The starting design was a 113-residue nanobody that sat against the helices and adjoining loops of a carrier domain-containing protein from Betaproteobacteria.

Target: MKNLAKQIIDEAIDEINADQDASGQIDKSSDTPLLSASSNVDSLALVRLLIAVERLVEEKTGKSVVVVDESAFESEQSPFTTVGALERHIETLLA

Starting nanobody: QVQLQESGGGLVQAGGSLRLSCAASGNPHALDVMGWYRQAPGKEREFVAAIIWGDRTFYADSVKGRFTISRDNAKNTVYLQMNSLKPEDTAVYYCASQFKLYWGQGTQVTVSS

The two are predicted to dock like this:
Amino acid sequence: MKNLAKQIIDEAIDEINADQDASGQIDKSSDTPLLSASSNVDSLALVRLLIAVERLVEEKTGKSVVVVDESAFESEQSPFTTVGALERHIETLLA
Amino acid sequence: QVQLQESGGGLVQAGGSLRLSCAASGNPHALDVMGWYRQAPGKEREFVAAIIWGDRTFYADSVKGRFTISRDNAKNTVYLQMNSLKPEDTAVYYCASQFKLYWGQGTQVTVSS
């Protein structure tokens, strides 16, 4: 399960990076900021990444998951702050 | 940098309607993720509604069916149409951009019984 969440995140990042210039490239490291004022990832790229993860989960498992739902806006601690936080969130959804 | 300016708040009778506006500037991605939050006196700020790129929308349970979020990209503005207002909707309403990274100054909505 951990390997699948990491595989999906890495593939989603590759897909986004194919459309980004050098300054917008997303590093796959766990501590890479995503939703942060210090991040080089803009909000369109982040939303596209999250939507790509939803699609890739369905492609690989047949399971429809919702990565962005009302809890993403209600929670004080966003699951999208770093690549690692996103991985842990996806692991929960795949469990 | 994103600058956000709310407008459209005011005093309205219960059962009435208001439309809030949030004009955004300073960043071409300002409208990619937009949300409305509200804070009543003595309470924590709570989520109301959001709209993201691709026009997917999200609502708090307390406002579903009464409030509608929408976006006009040409005007760089997000709207919150509030119908069937209740005294419990009384709050300062804030718009936020890029999830919760940038905030407006807030607009007061007061619903009288």

Nothing here was measured: the structures were predicted, and every effect on binding was judged from how a model scored the interface. Numbering is sequential along each chain and follows no antibody scheme.

In CDR1, H29 and D32 hydrogen-bonded to the target's D42–L44 stretch. In CDR2, W53 lay along the target helix carrying L44, V47, R48 and I51, while R56 formed a salt bridge with target E54. Binder V33, F47, A50, F58 and F99 gathered around target F73, whose backbone hydrogen-bonded to framework Y37. CDR3 reached target S43 through Q98, L35 through F99 and L101, and the backbone of S75 through K100. Each step mutated the parent, meaning the best design up to that point.

## Step 1: W53->L and R56->S

The CDR2 mutations W53->L and R56->S together scored below the starting design. Leucine still touched target L44 and V47 but fell short of R48 and I51, and serine could not replace the salt bridge to target E54. Both side chains had lost reach, and either could have accounted for the drop.

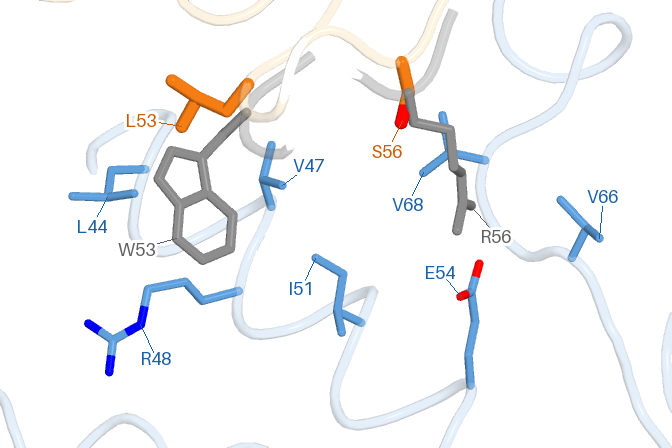
W53->L and R56->S near target L44, V47, R48, I51 and E54, with old side chains in gray, new ones in orange and target residues in blue. Here and below, any dashes link polar atoms that lie close in one sampled model; only those that persist from model to model count as bonds in the text.

## Step 2: F58->H and Q98->M

Combining F58->H in CDR2 with Q98->M in CDR3 was predicted to stabilize the complex. Histidine kept a ring against target D69 and F73 and added a hydrogen bond to the V68 backbone, which a phenyl ring cannot make. Methionine rested on target S43, as glutamine had. Binder I52 settled onto target V68 and F73 and binder W53 reached L50, although CDR1 lost hydrogen bonds to S43. The credit could not be divided, and both mutations were carried forward.

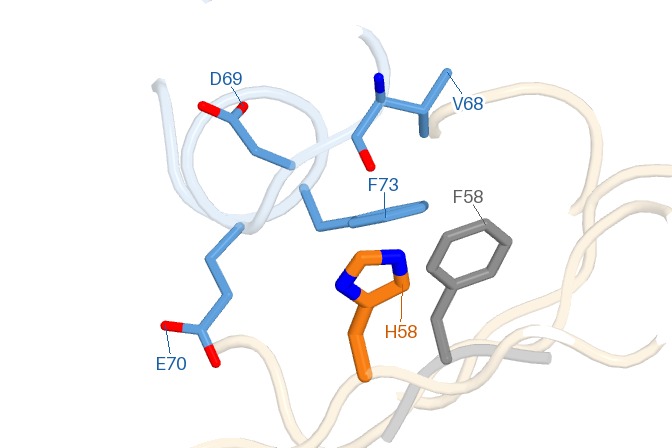
F58->H beside target V68, D69, E70 and F73.

## Step 3: N27->D

On its own, N27->D in CDR1 scored above the parent and was kept. Asparagine had only grazed target S43, whereas aspartate hydrogen-bonded to it, and binder H29 now leaned on the same serine. The two side chains are nearly the same size, so the gain probably came from the carboxylate being a better hydrogen-bond acceptor.

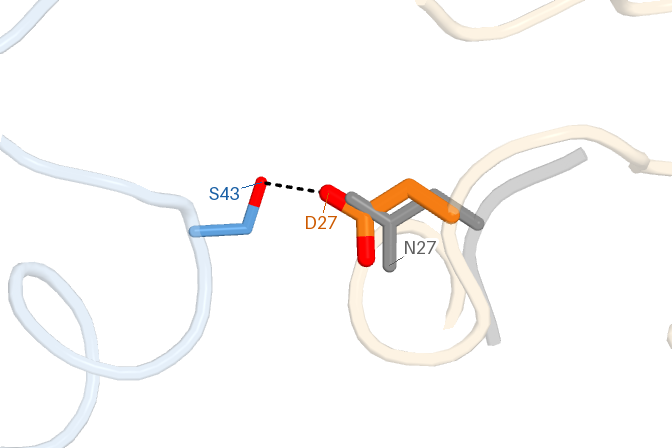
N27->D next to target S43.

## Step 4: K100->N and L101->W

In CDR3, K100->N with L101->W was predicted to destabilize the complex strongly. The shorter asparagine lost lysine's hydrogen bond to the target S75 backbone. Tryptophan kept leucine's contacts with target L35 and S36 and added A37, but binder M98 came off target L46 and binder F99 off A72. The extra surface apparently did not make up for the missing bond and looser packing.

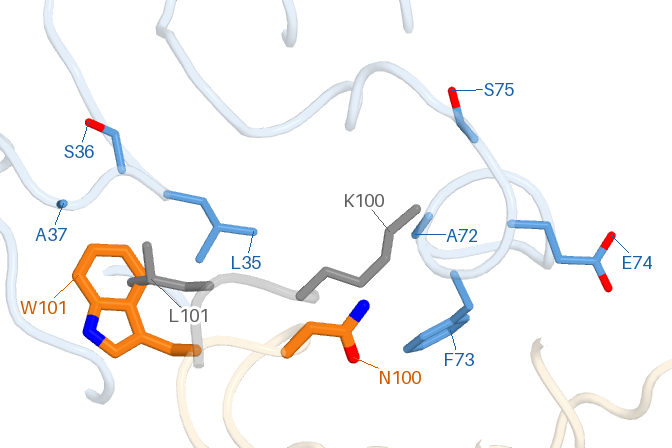
K100->N and L101->W with target L35–A37 and A72–S75.

## Step 5: D27->Y and F99->L

A variant with D27->Y in CDR1 and F99->L in CDR3 scored far below the parent. Tyrosine gave up the bond to target S43 and found no stable partner. In the parent, F99 occupied a hydrophobic patch of target L35, L50, V68, A72, F73 and F80; leucine reached only L35 and F80, and the nanobody shifted on the target. Both losses plausibly contributed.

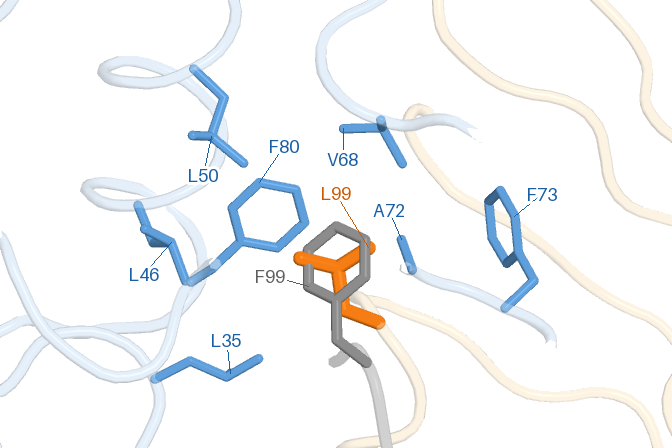
F99->L among target L35, L46, L50, V68, A72, F73 and F80.

## Step 6: W53->I

The single CDR2 mutation W53->I scored far below the parent. The indole had spanned target V47, L50, I51 and V68, a surface probably too broad for a small, branched side chain. The mutant could not be placed reliably on the target, so that explanation rested on the parent's contacts alone.

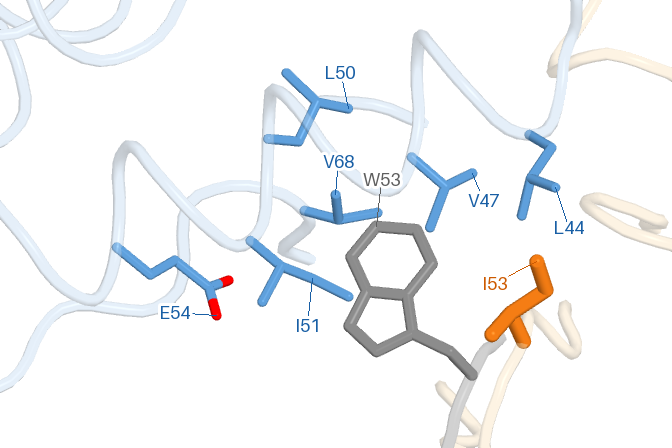
W53->I with target L44, V47, L50, I51, E54 and V68.

## Step 7: D27->T

D27->T in CDR1 was predicted to destabilize the complex. Threonine merely brushed target S43, where aspartate had made a hydrogen bond, and binder H29 also left that serine. This undid the gains of step 3 and suggested that being small and polar was not enough here.

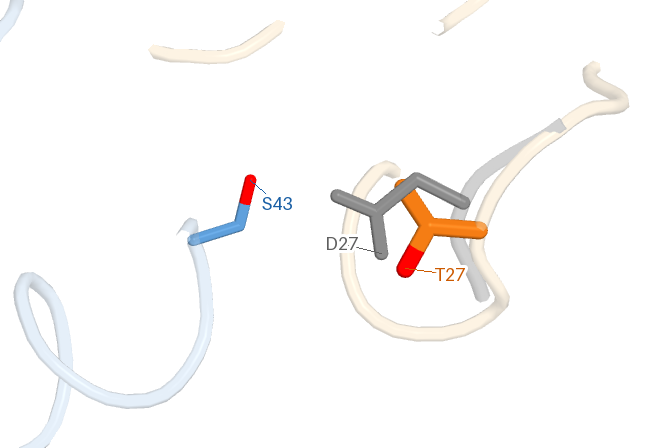
D27->T beside target S43.

## Step 8: D27->S, D32->N and Y102->I

Together, D27->S and D32->N in CDR1 and Y102->I in CDR3 scored below the parent. N32 sat more closely on target V47 than aspartate had, and position 102 made no lasting contact before or after. Serine, like threonine, lost the bond to target S43 along with binder H29's packing there, making it the likeliest cause.

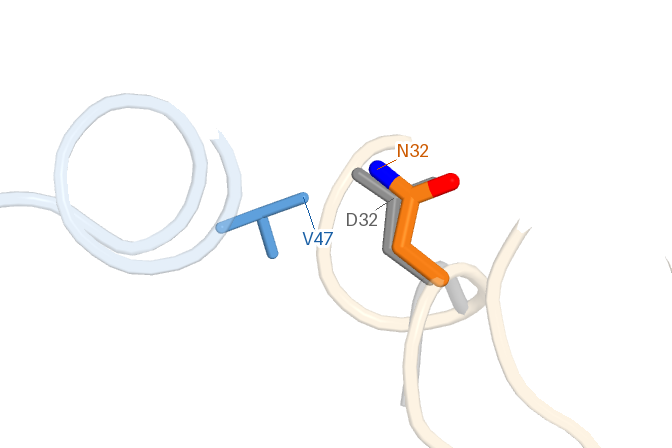
D32->N beside target V47.

## Step 9: F99->I and L101->N

A large destabilization was predicted for the CDR3 pair F99->I and L101->N. Isoleucine retained only target F73 and F80 from the patch that phenylalanine had covered. Asparagine lost target S36 and left a polar amide against L35. Binder V33, W53 and H58 picked up contacts elsewhere, but these seemed a poor substitute for CDR3's hydrophobic packing.

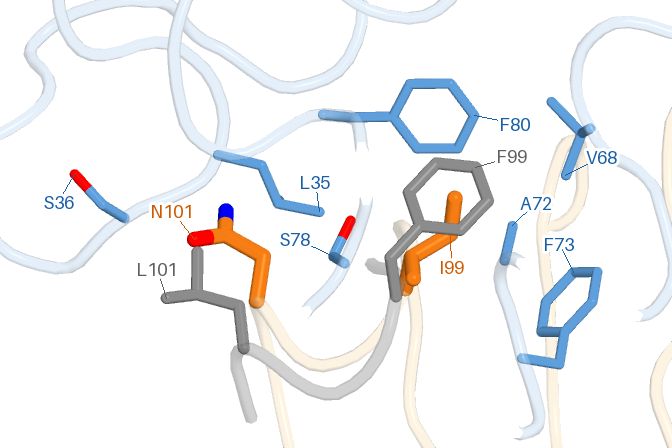
F99->I and L101->N with target L35, S36, V68, A72, F73 and F80.

## Step 10: A30->V, D32->N and Y59->I

With A30->V and D32->N in CDR1 and Y59->I in CDR2, the design scored above the parent and replaced it. V30 just reached target S43, which alanine had not, and neither residue at 59 engaged the target. N32 again closed onto target V47, where a neutral amide should be easier to bury than a carboxylate. These modest changes did not reveal which mutation mattered, and D32->N had also been part of the lower-scoring variant in step 8.

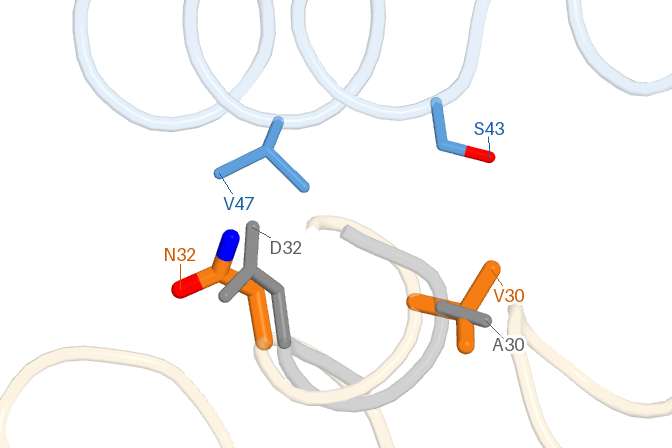
A30->V and D32->N near target S43 and V47.

## Step 11: R56->I and K100->E

R56->I in CDR2 plus K100->E in CDR3 scored far below the new parent. Isoleucine traded the salt bridge with target E54 for a glancing contact with V66. Position 100 left the target S75 backbone and bonded to S43, while binder D27, H29 and M98 all lost their hold on that serine. Glutamate seemed to compete for an occupied site, and the more negative binder may also have suited this acidic target less well.

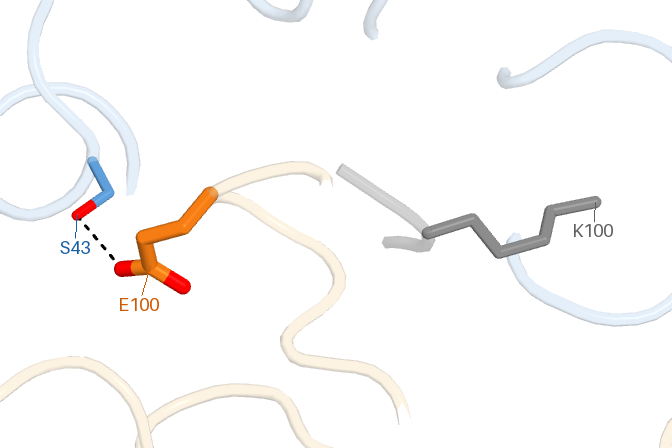
K100->E near target S43, with the old binder superimposed on the new pose.

## Step 12: A50->G and R56->Q

Two CDR2 mutations, A50->G and R56->Q, were predicted to destabilize the complex. Without alanine's methyl group, position 50 hardly met target F73, and binder F99 lost that residue too, although binder V33 gained it. Neutral glutamine could not form the salt bridge to target E54 and only skimmed V66 and V68. Either the packing or the charge could have been responsible.

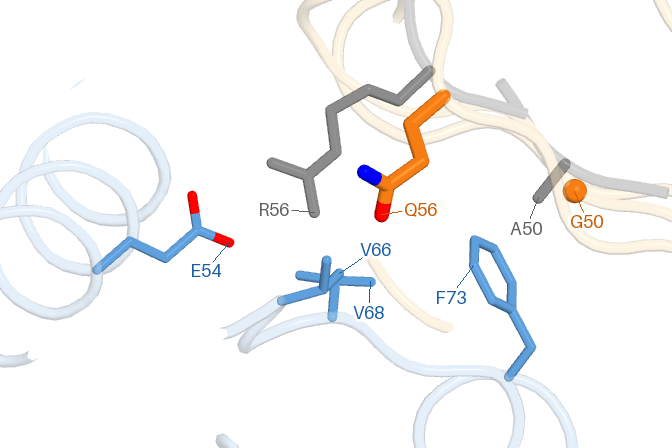
A50->G and R56->Q with target E54, V66, V68 and F73.

## Step 13: H29->Y, H58->F and M98->G

Mutating each CDR in turn, with H29->Y, H58->F and M98->G in one design, gave a score far below the parent's. Tyrosine kept only a faint contact with target L44, where histidine had covered S43 and L44. Phenylalanine stayed against target V68, D69 and F73 but lacked the backbone hydrogen bond. Glycine removed a side chain that by now lay across target S43, L46 and V47, and it may also have made CDR3 more flexible.

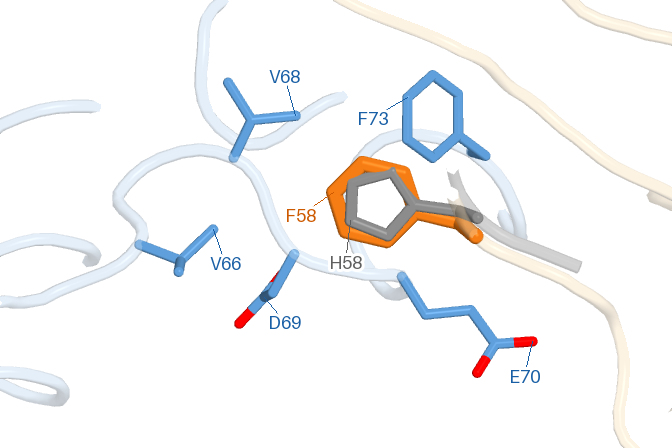
H58->F alongside target V66, V68, D69, E70 and F73.

## Step 14: D27->N, H29->Y and M98->R

D27->N and H29->Y in CDR1, joined by M98->R in CDR3, were predicted to destabilize the complex greatly. N27 lost the bond to target S43, and Y29 held only L44. Arginine hydrogen-bonded to target S43 and the backbones of L34 and V41 and touched L35, but it left L46 and V47. Its new bonds apparently failed to offset the lost nonpolar packing and the reduced CDR1 contacts.

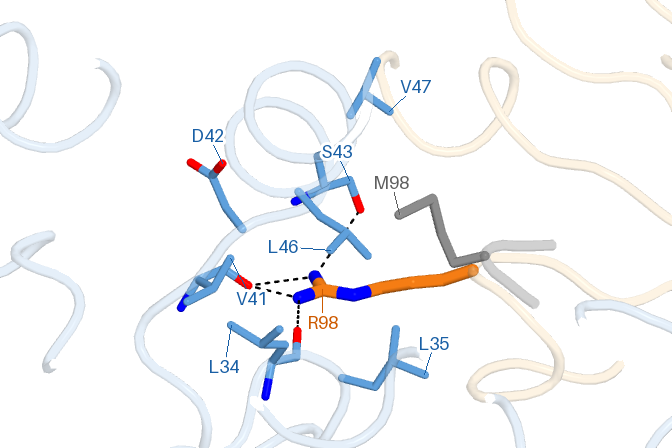
M98->R among target L34, L35, V41, S43, L46 and V47.

## Step 15: D27->N, N32->L and H58->F

The combination of D27->N and N32->L in CDR1 with H58->F in CDR2 scored below the parent. Leucine added target L44 to the V47 contact, and phenylalanine added E70. However, the hydrogen bonds to target S43 and the V68 backbone disappeared, as did binder R56's salt bridge. Exchanging these polar links for more packing looked unfavorable, though leucine's own effect remained unknown.

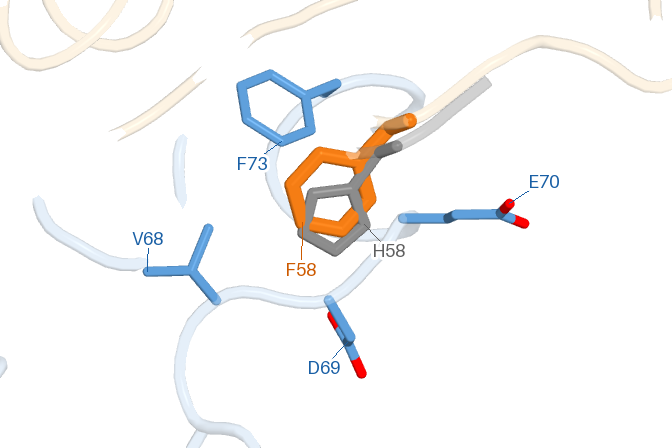
H58->F against target V68, D69, E70 and F73.

## Step 16: I52->L, R56->Y and Y102->K

I52->L and R56->Y in CDR2, with Y102->K in CDR3, scored far below the parent. Leucine preserved the contacts with target V68 and F73, and lysine lost only a marginal one with S43. The clearest loss was the salt bridge to target E54, for which Y56 offered nothing. Binder H29 also slipped off target S43 and binder F99 off A72, but the contacts only partly explained so large a drop.

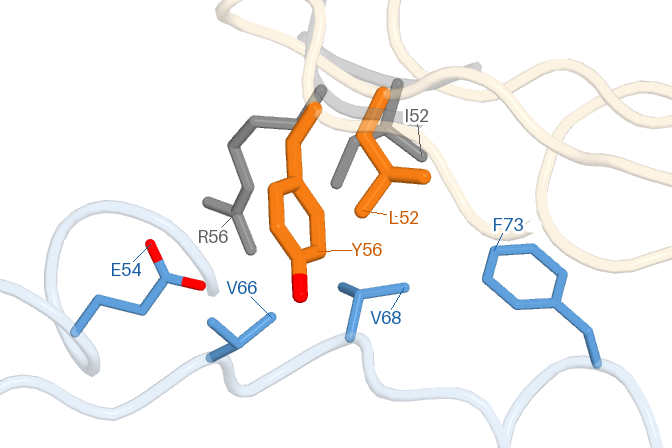
I52->L and R56->Y near target E54, V66, V68 and F73.

## Step 17: L101->P

By itself, L101->P in CDR3 was predicted to destabilize the complex severely. Leucine had rested on target L35 and S36, while the proline variant gave no trustworthy placement to examine. Proline restricts the backbone and removes an amide hydrogen, so it may have distorted the loop that also presents binder M98, F99 and K100.

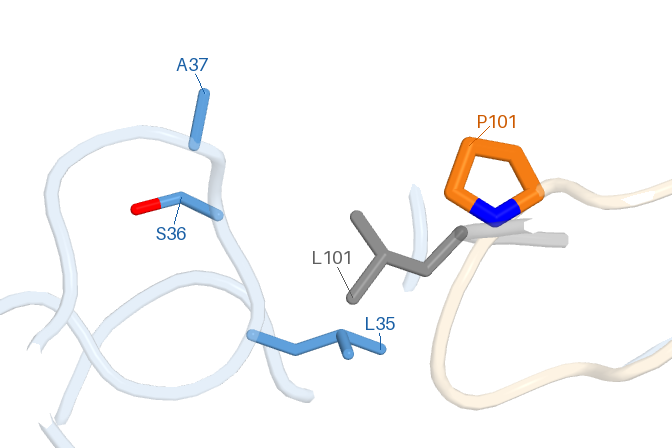
L101->P beside target L35, S36 and A37.

## Step 18: F99->L and L101->F

Swapping two CDR3 side chains through F99->L and L101->F scored far below the parent. F101 touched the same target residues as leucine had, L35 and S36. L99 kept target A72, F73 and F80 but lost L35, L50 and V68. The loop's composition was unchanged, which suggested that the ring was useful specifically at position 99.

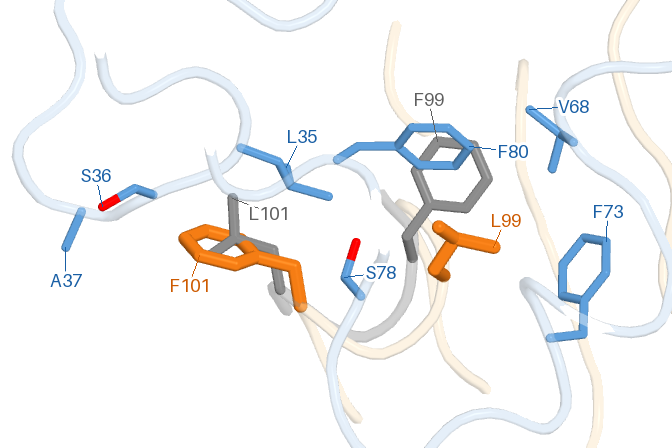
F99->L and L101->F with target L35, S36, V68, F73 and F80.

## The resulting design

The best design came from step 10 and carried N27->D, A30->V, D32->N, F58->H, Y59->I and Q98->M. It scored far above the start, and its interface was predicted with confidence.

Final nanobody: QVQLQESGGGLVQAGGSLRLSCAASGDPHVLNVMGWYRQAPGKEREFVAAIIWGDRTHIADSVKGRFTISRDNAKNTVYLQMNSLKPEDTAVYYCASMFKLYWGQGTQVTVSS

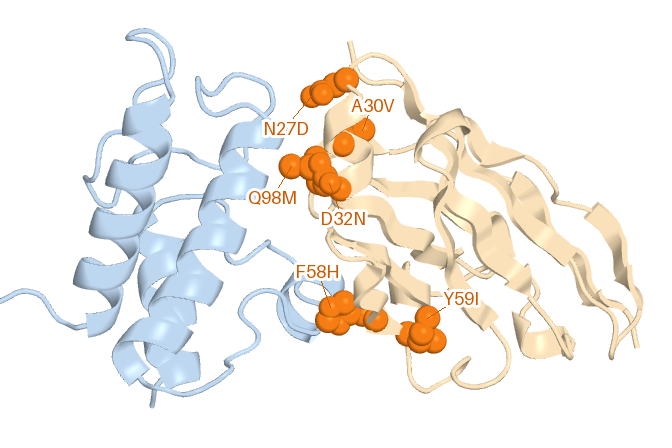
The whole final complex, with the target in pale blue, the binder in pale orange and side chains that differ from the start as orange spheres.

## What the predictions favored

The predictions favored large aromatic side chains on the target's hydrophobic face: binder W53 across V47, L50, I51 and V68, and binder F99 in the patch running from L35 to F73 and F80. Every variant with an aliphatic replacement scored lower, although only position 53 was tested alone. Around them, the preferred design placed M98 on target L46 and V47, L101 on target L35 and S36, and F47, A50 and I52 around target F73.

Specific polar partners completed the modelled interface: aspartate at 27 for target S43, arginine at 56 for E54, histidine at 58 for the V68 backbone and lysine at 100 for the S75 backbone. The case for D27 was the most direct, since the others only changed alongside further mutations.

The changes to avoid, by these predictions, were shrinking the central aromatics, giving up those polar links, and putting proline at 101. Glycine at 50 or 98, tyrosine at 29, arginine at 98 and glutamate at 100 also appeared only in lower-scoring combinations. Extra bulk at 101 did not rescue designs that had lost contacts elsewhere in CDR3.